Q: The target is a bacterial DUF6916 domain-containing protein, possibly just one domain of it, and the binder is a 67-residue minibinder.

Target: MNRLPPMSATSFPPPDFELDDALYARALTWSDAQALAQQTVSFFMAEGEHTIGIDMQVLGATQTSIDTPGMLQFSLVFRGPRQPQLSQRTYRVRHAQLGDYAIFITPIAQSAGHVDYEACFSHAV

Starting binder: DELRDLAIAQAREWEKRGLATVRIEDDKLIIESDDSTLTVDLEKPEKALKQLHEFAAEAFGFNFPPQ

Structure prediction before any mutation:
């Protein structure tokens, strides 16, 4: 039973902080990580009903695979401002050319001017 | 059904690495680590993949891209 007509092909644009299911189907490859190094990305989060975008510098991409055959492991390090400090969780992350990814980050360092975060990836090859 | 197979393959990779045990019951994929259990519905494979990525992030600290 349909009490209201379904929405047509037109959809509402999601808020920039939303982590929809389709976003998780997008791989961040090692090639993507290398392209992101030394560039700026935006992390999005909610503040009440508003979207906050936090610019981060990608400090580098490091391949970390070692003794795991058939696996490619790598990390990205992001440098952001002291405030707001981001939590350990998954965020929607946007690069101007590559688009959006869902990325889980962990704070790894804090200094007087910035906070650094790491995202670790494990990719079967 | 390719997304369904991908979800199973991702979980089986965790099992191969000794990070979890995996079983399938009644089209549910059940994943158990040391202190966490995740059950996902293989009839909803995009949601299952999202749940798997979040589980891996919280339990193992890795982002797992889909294959």

Where do they meet?

A: The site combines a helix and its flanking loops, target L19 to T29, with strands carrying target M71, T90, A102 to F104 and A119 to A124. All structures and outcomes here come from computational prediction, with no measurement behind them.

Q: What does E54W do in the binder's second helix?

A: E54 hydrogen-bonds to target Y24 and rests against it. Tryptophan is predicted to be harmful, so the start remains the baseline. The mutant has no reliable pose; a bulky ring may fit this polar contact poorly.

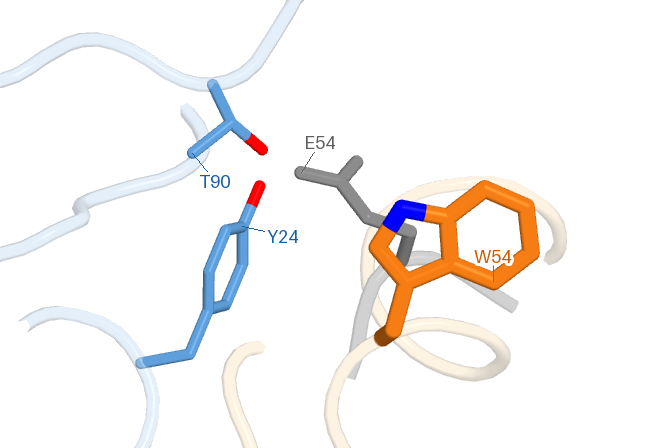
E54W beside target Y24 and T90, with the old side chain gray, the new one orange and target residues blue. Each close-up shows one of several predicted models, with close polar atoms joined by dashes; the discussion ignores those that don't recur across predictions.

Q: And K50R/F64I?

A: K50 forms a salt bridge with target D21, touches Y24 and hydrogen-bonds to the L19 backbone. F64, in the binder's tail, grazes target S122. The pair is predicted to bind more weakly and is dropped. Its placement is uncertain, so contacts offer no explanation.

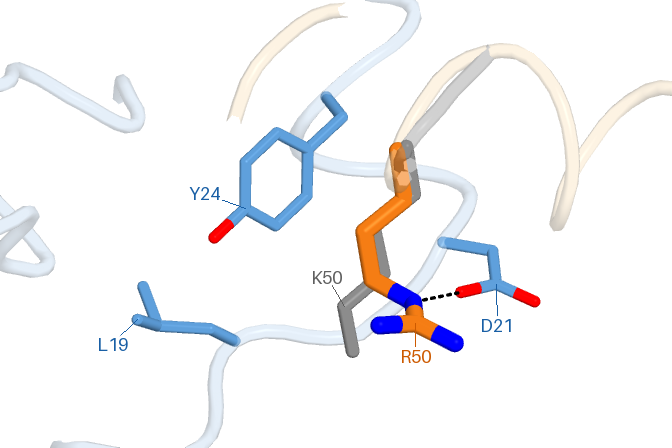
K50R with target L19, D21 and Y24.

Q: What about D1S/E13D/K50R?

A: D1 has no stable contact, E13 brushes target M71, and K50 sits as described. This set is predicted to be neutral, and the baseline stands. D13 meets target A124, while R50 loses the backbone bond but keeps the bridge to target D21, presumably because it retains the positive charge.

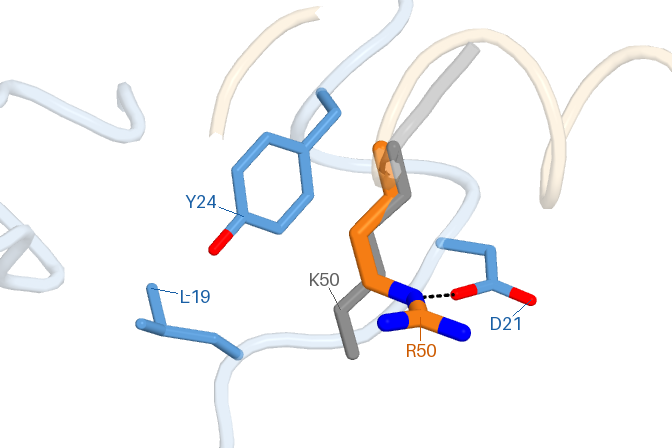
K50R near target L19, D21 and Y24.

Q: How does K47R/E58Q/P65V fare?

A: In the second helix, K47 skims target D21 and E58 has no lasting partner; in the tail, P65 lies against target H123. The mutant is a better predicted binder and becomes the baseline. R47 forms a salt bridge with target D21, and Q58 grazes target F104. V65 contacts target A27, F74, F121 and H123 and hydrogen-bonds backbone to backbone with S122. Valine has the backbone NH that proline lacks, which may help, though no substitution is isolated.

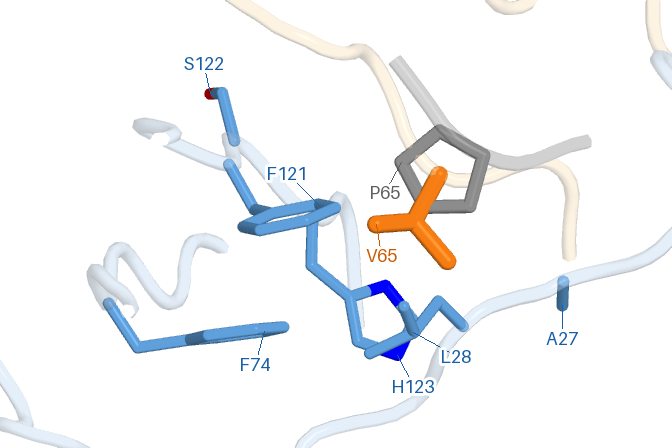
P65V among target A27, F74 and F121 to H123.

Q: What of R17Y, in the first helix?

A: R17 leans on target M71 and hydrogen-bonds to S122. The substitution is predicted to be harmless, but is not adopted. Tyrosine lies along target T68 to M71, perhaps offsetting the lost bond with packing.

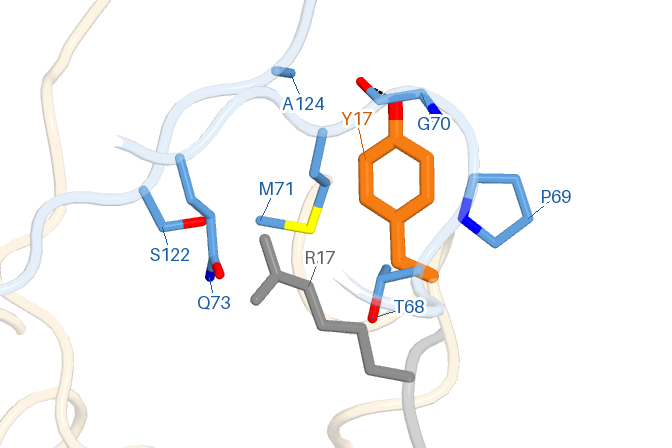
R17Y with target T68 to M71 and S122.

Q: And A57G/N63H/F64L?

A: A57 sits against target F104, and F64 brushes target S122. N63 hydrogen-bonds to the backbones of target F104 and C120, touches F104 and F121, and pairs its own backbone with C120 and S122. The mutant is predicted to be strongly deleterious and is discarded. No dependable pose emerges. Histidine may miss asparagine's bonding geometry, and glycine may loosen the helix.

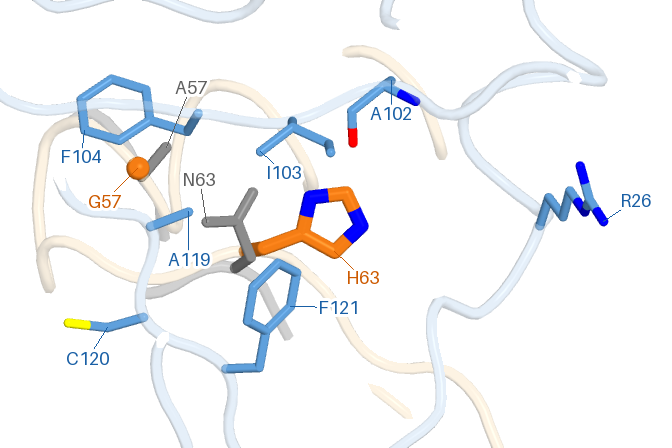
N63H and A57G near target F104, C120 and F121.

Q: What happens with F62L/N63D?

A: F62 covers target C120 and S122, beside N63's backbone bonds. Predicted binding is far weaker, so the baseline holds. The pose is unresolved. Aspartate lacks asparagine's side-chain hydrogen-bond donor, a plausible cause, but losing the aromatic ring could also matter.

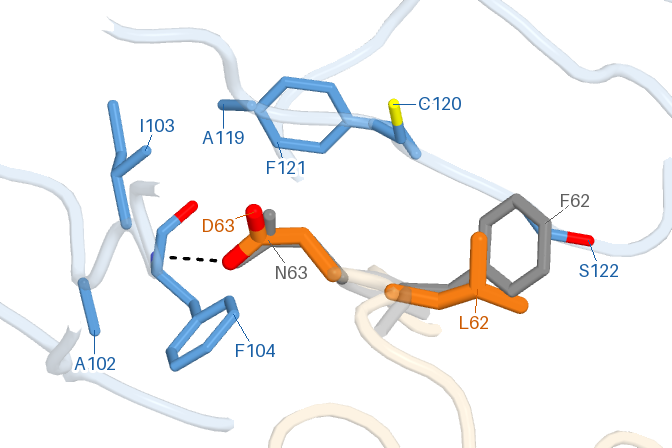
N63D and F62L near target F104 and C120 to S122.

Q: And H53F?

A: H53, in the second helix, touches target Y24. This mutant is predicted to bind much more tightly and is the new baseline. F53 keeps target Y24 and reaches A102, suggesting that a nonpolar ring suits this hydrophobic patch.

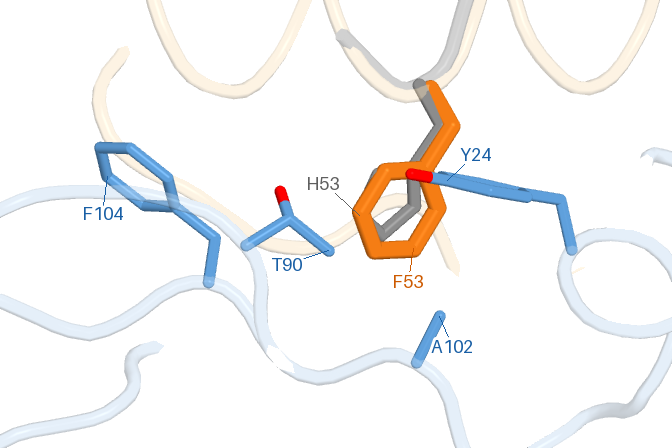
H53F among target Y24, T90, A102 and F104.

Q: What does E54N do?

A: In this baseline, E54 hydrogen-bonds to target Y24 and T90. Asparagine is predicted to be very harmful, so glutamate stays. N54 hardly reaches either partner, and binder K50 loses its bond to the target L19 backbone. The shorter, uncharged side chain probably cannot sustain glutamate's bonds.

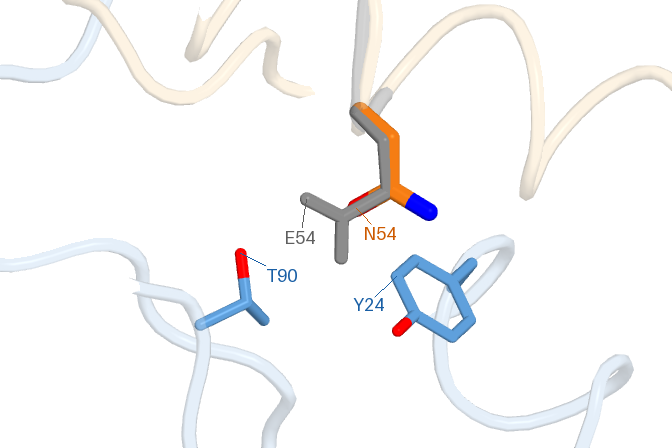
E54N beside target Y24 and T90.

Q: How about K50R/Q67N?

A: K50 engages target L19, D21 and Y24, and the terminal Q67 hydrogen-bonds to the target A124 backbone. The pair is predicted to be beneficial and is carried forward. R50 keeps lysine's contacts and adds packing against target L19. N67 only brushes target H123 and A124, and binder F53 leaves target A102. Arginine's broader tip may help, but earlier mutants containing it show no gain, so the credit is uncertain.

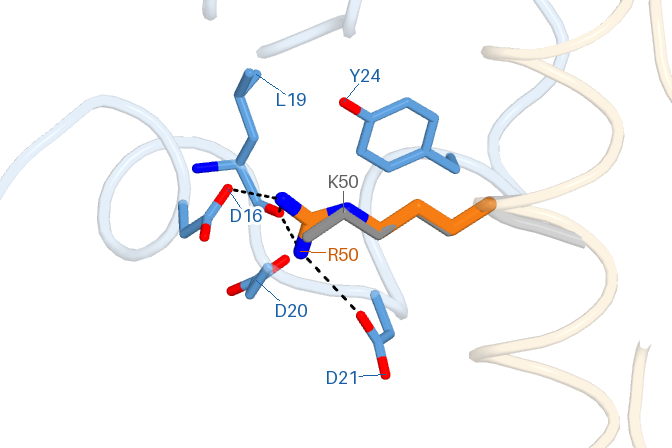
K50R among target D16, L19, D20, D21 and Y24.

Q: And R47H/E54I/F62I?

A: R47 pairs with target D21, E54 bonds to target Y24 and T90, and F62 covers target C120 and S122. This is a far poorer predicted binder and is set aside. H47 loses steady contact, I54 touches target Y24 without hydrogen bonds, and I62 only skims its partners. Binder R50 also releases target L19, although F53 regains target A102. The losses probably add up.

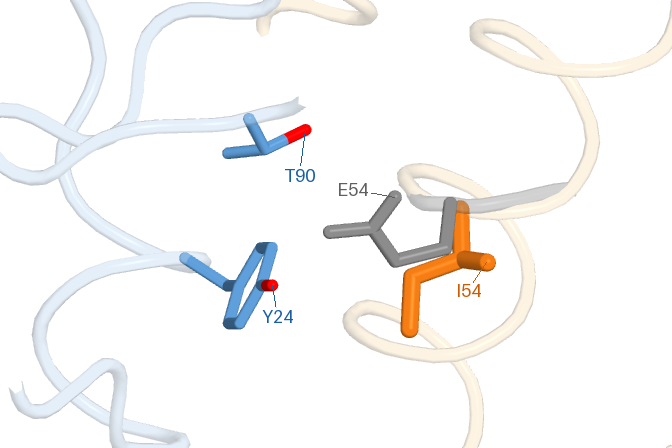
E54I beside target Y24 and T90.

Q: What about N67Y?

A: N67 lightly touches target H123 and A124. Tyrosine is predicted to be deleterious and is not kept. It finds no stable partner, though binder V65 gains target L28. The large ring may have nowhere to settle.

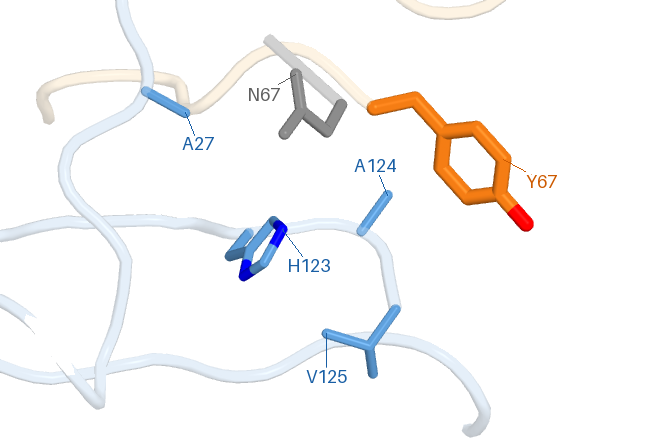
N67Y near target A27 and H123 to V125.

Q: And next door, P66Y?

A: P66 rests on target A25 and A27. Weaker binding is predicted, so proline stays. Y66 touches target A25 and bonds to its backbone, but both Y66 and binder V65 lose target A27. Binder F53 gains target A102, and V65 target L28. Proline's rigidity may position the tail in a way these gains cannot replace.

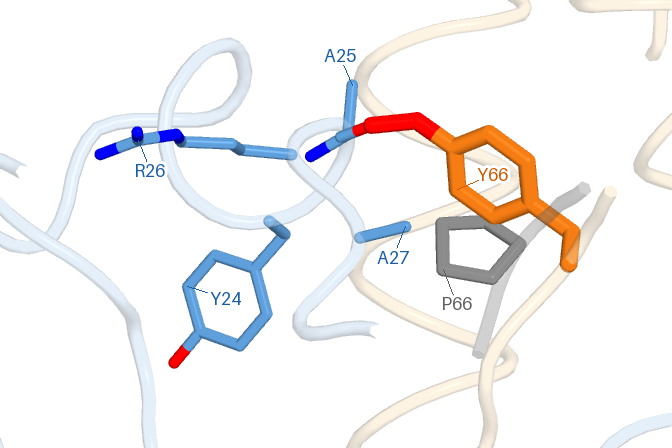
P66Y beside target Y24 to A27.

Q: How does E46M/Q58T/N63V do?

A: In the second helix, E46 contacts target A22 and Q58 grazes target F104; N63 bonds to the target's strands. The combination is predicted to be severely harmful and is rejected. It cannot be placed reliably. Valine's side chain makes no hydrogen bonds, which may explain this, though the other substitutions could contribute.

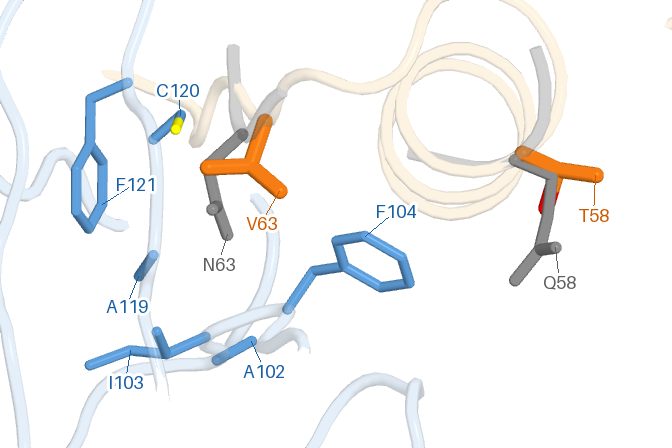
N63V and Q58T, laid onto the baseline's pose, near target F104, C120 and F121.

Q: What about E13N/F64I?

A: E13 now lies against target A124, while F64 still brushes target S122. Tighter binding is predicted, and this becomes the baseline. N13 skims target M71 and A124, and I64 remains peripheral. Elsewhere, binder V65 gains target L28 and T29, F53 regains target A102, and R50 stops packing against target L19. The benefit may be indirect, through a reseated tail, and cannot be assigned to either substitution.

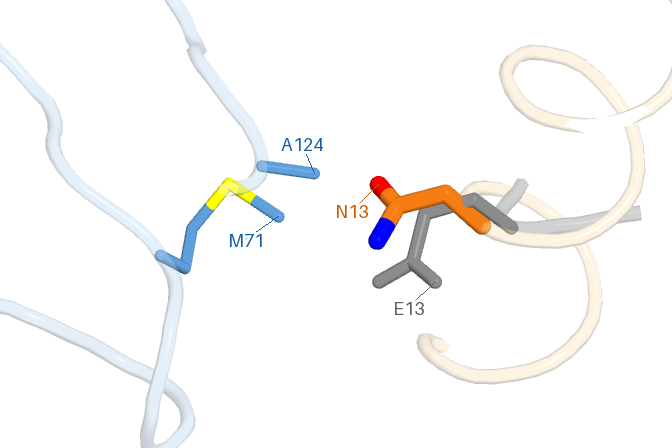
E13N near target M71 and A124.

Q: And E54M/N63I?

A: E54 bonds to target Y24 and T90, and N63 to the backbones of target F104 and C120. The mutant is predicted to bind far more weakly, leaving the baseline unchanged. There is no trustworthy pose, plausibly because nonpolar side chains cannot replace those bonds.

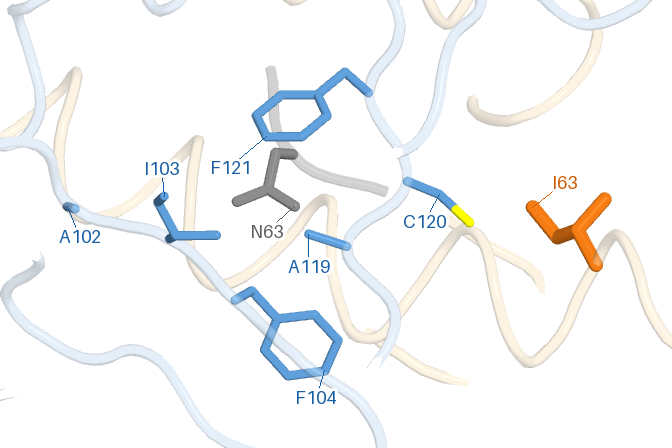
N63I, laid onto the baseline's pose, near target F104, C120 and F121.

Q: What does N13A/F62P/N63H do?

A: N13 grazes target M71 and A124, while F62 and N63 lie along target C120 to S122. The result is a much poorer predicted binder, which is dropped. Its position is undefined. Proline may distort the tail, and histidine may disrupt the neighboring bonds.

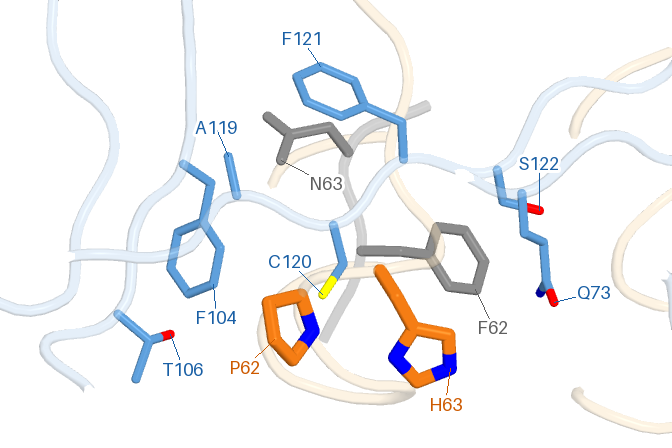
N63H and F62P, laid onto the baseline's pose, near target F104 and C120 to S122.

Q: Which design is best overall?

A: The one carrying E13N/K47R/K50R/H53F/E58Q/F64I/P65V/Q67N. It is a far better predicted binder than the start, with a confidently modelled interface.

Final binder: DELRDLAIAQARNWEKRGLATVRIEDDKLIIESDDSTLTVDLEKPERALRQLFEFAAQAFGFNIVPN

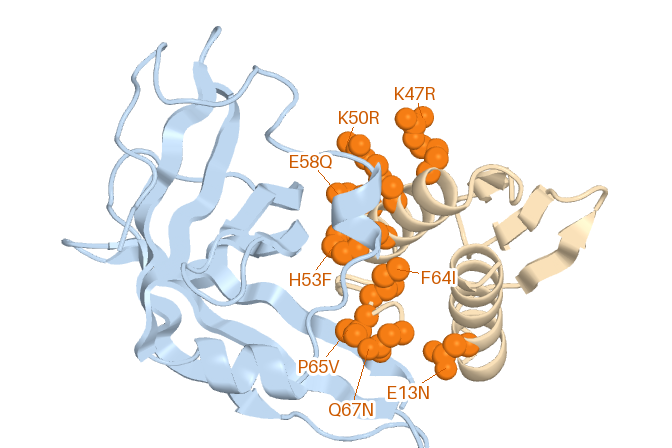
The final complex, with the target pale blue, the binder pale orange and side chains that differ from the start as orange spheres.

Q: So what does this target want from a binder?

A: Along the binder's second helix, the predictions favor positive side chains at 47 and 50 facing target D21, phenylalanine at 53 against target Y24, T90 and A102, and glutamate at 54 bonding to target Y24 and T90. H53F is the only gain traced to a single substitution.

In the tail, they favor phenylalanine at 62 over target C120 and S122, asparagine at 63 bonding to the target's backbone, valine at 65 for packing and backbone pairing, and proline at 66 against target A27. Every mutant replacing N63 is predicted to bind far more weakly, although the evidence for 62, 63 and 65 comes only from combined substitutions.

They disfavor trading the hydrogen bonds at binder 54 or 63 for bulk or nonpolar surface, shortening 54 to asparagine, and placing tyrosine at 66 or 67.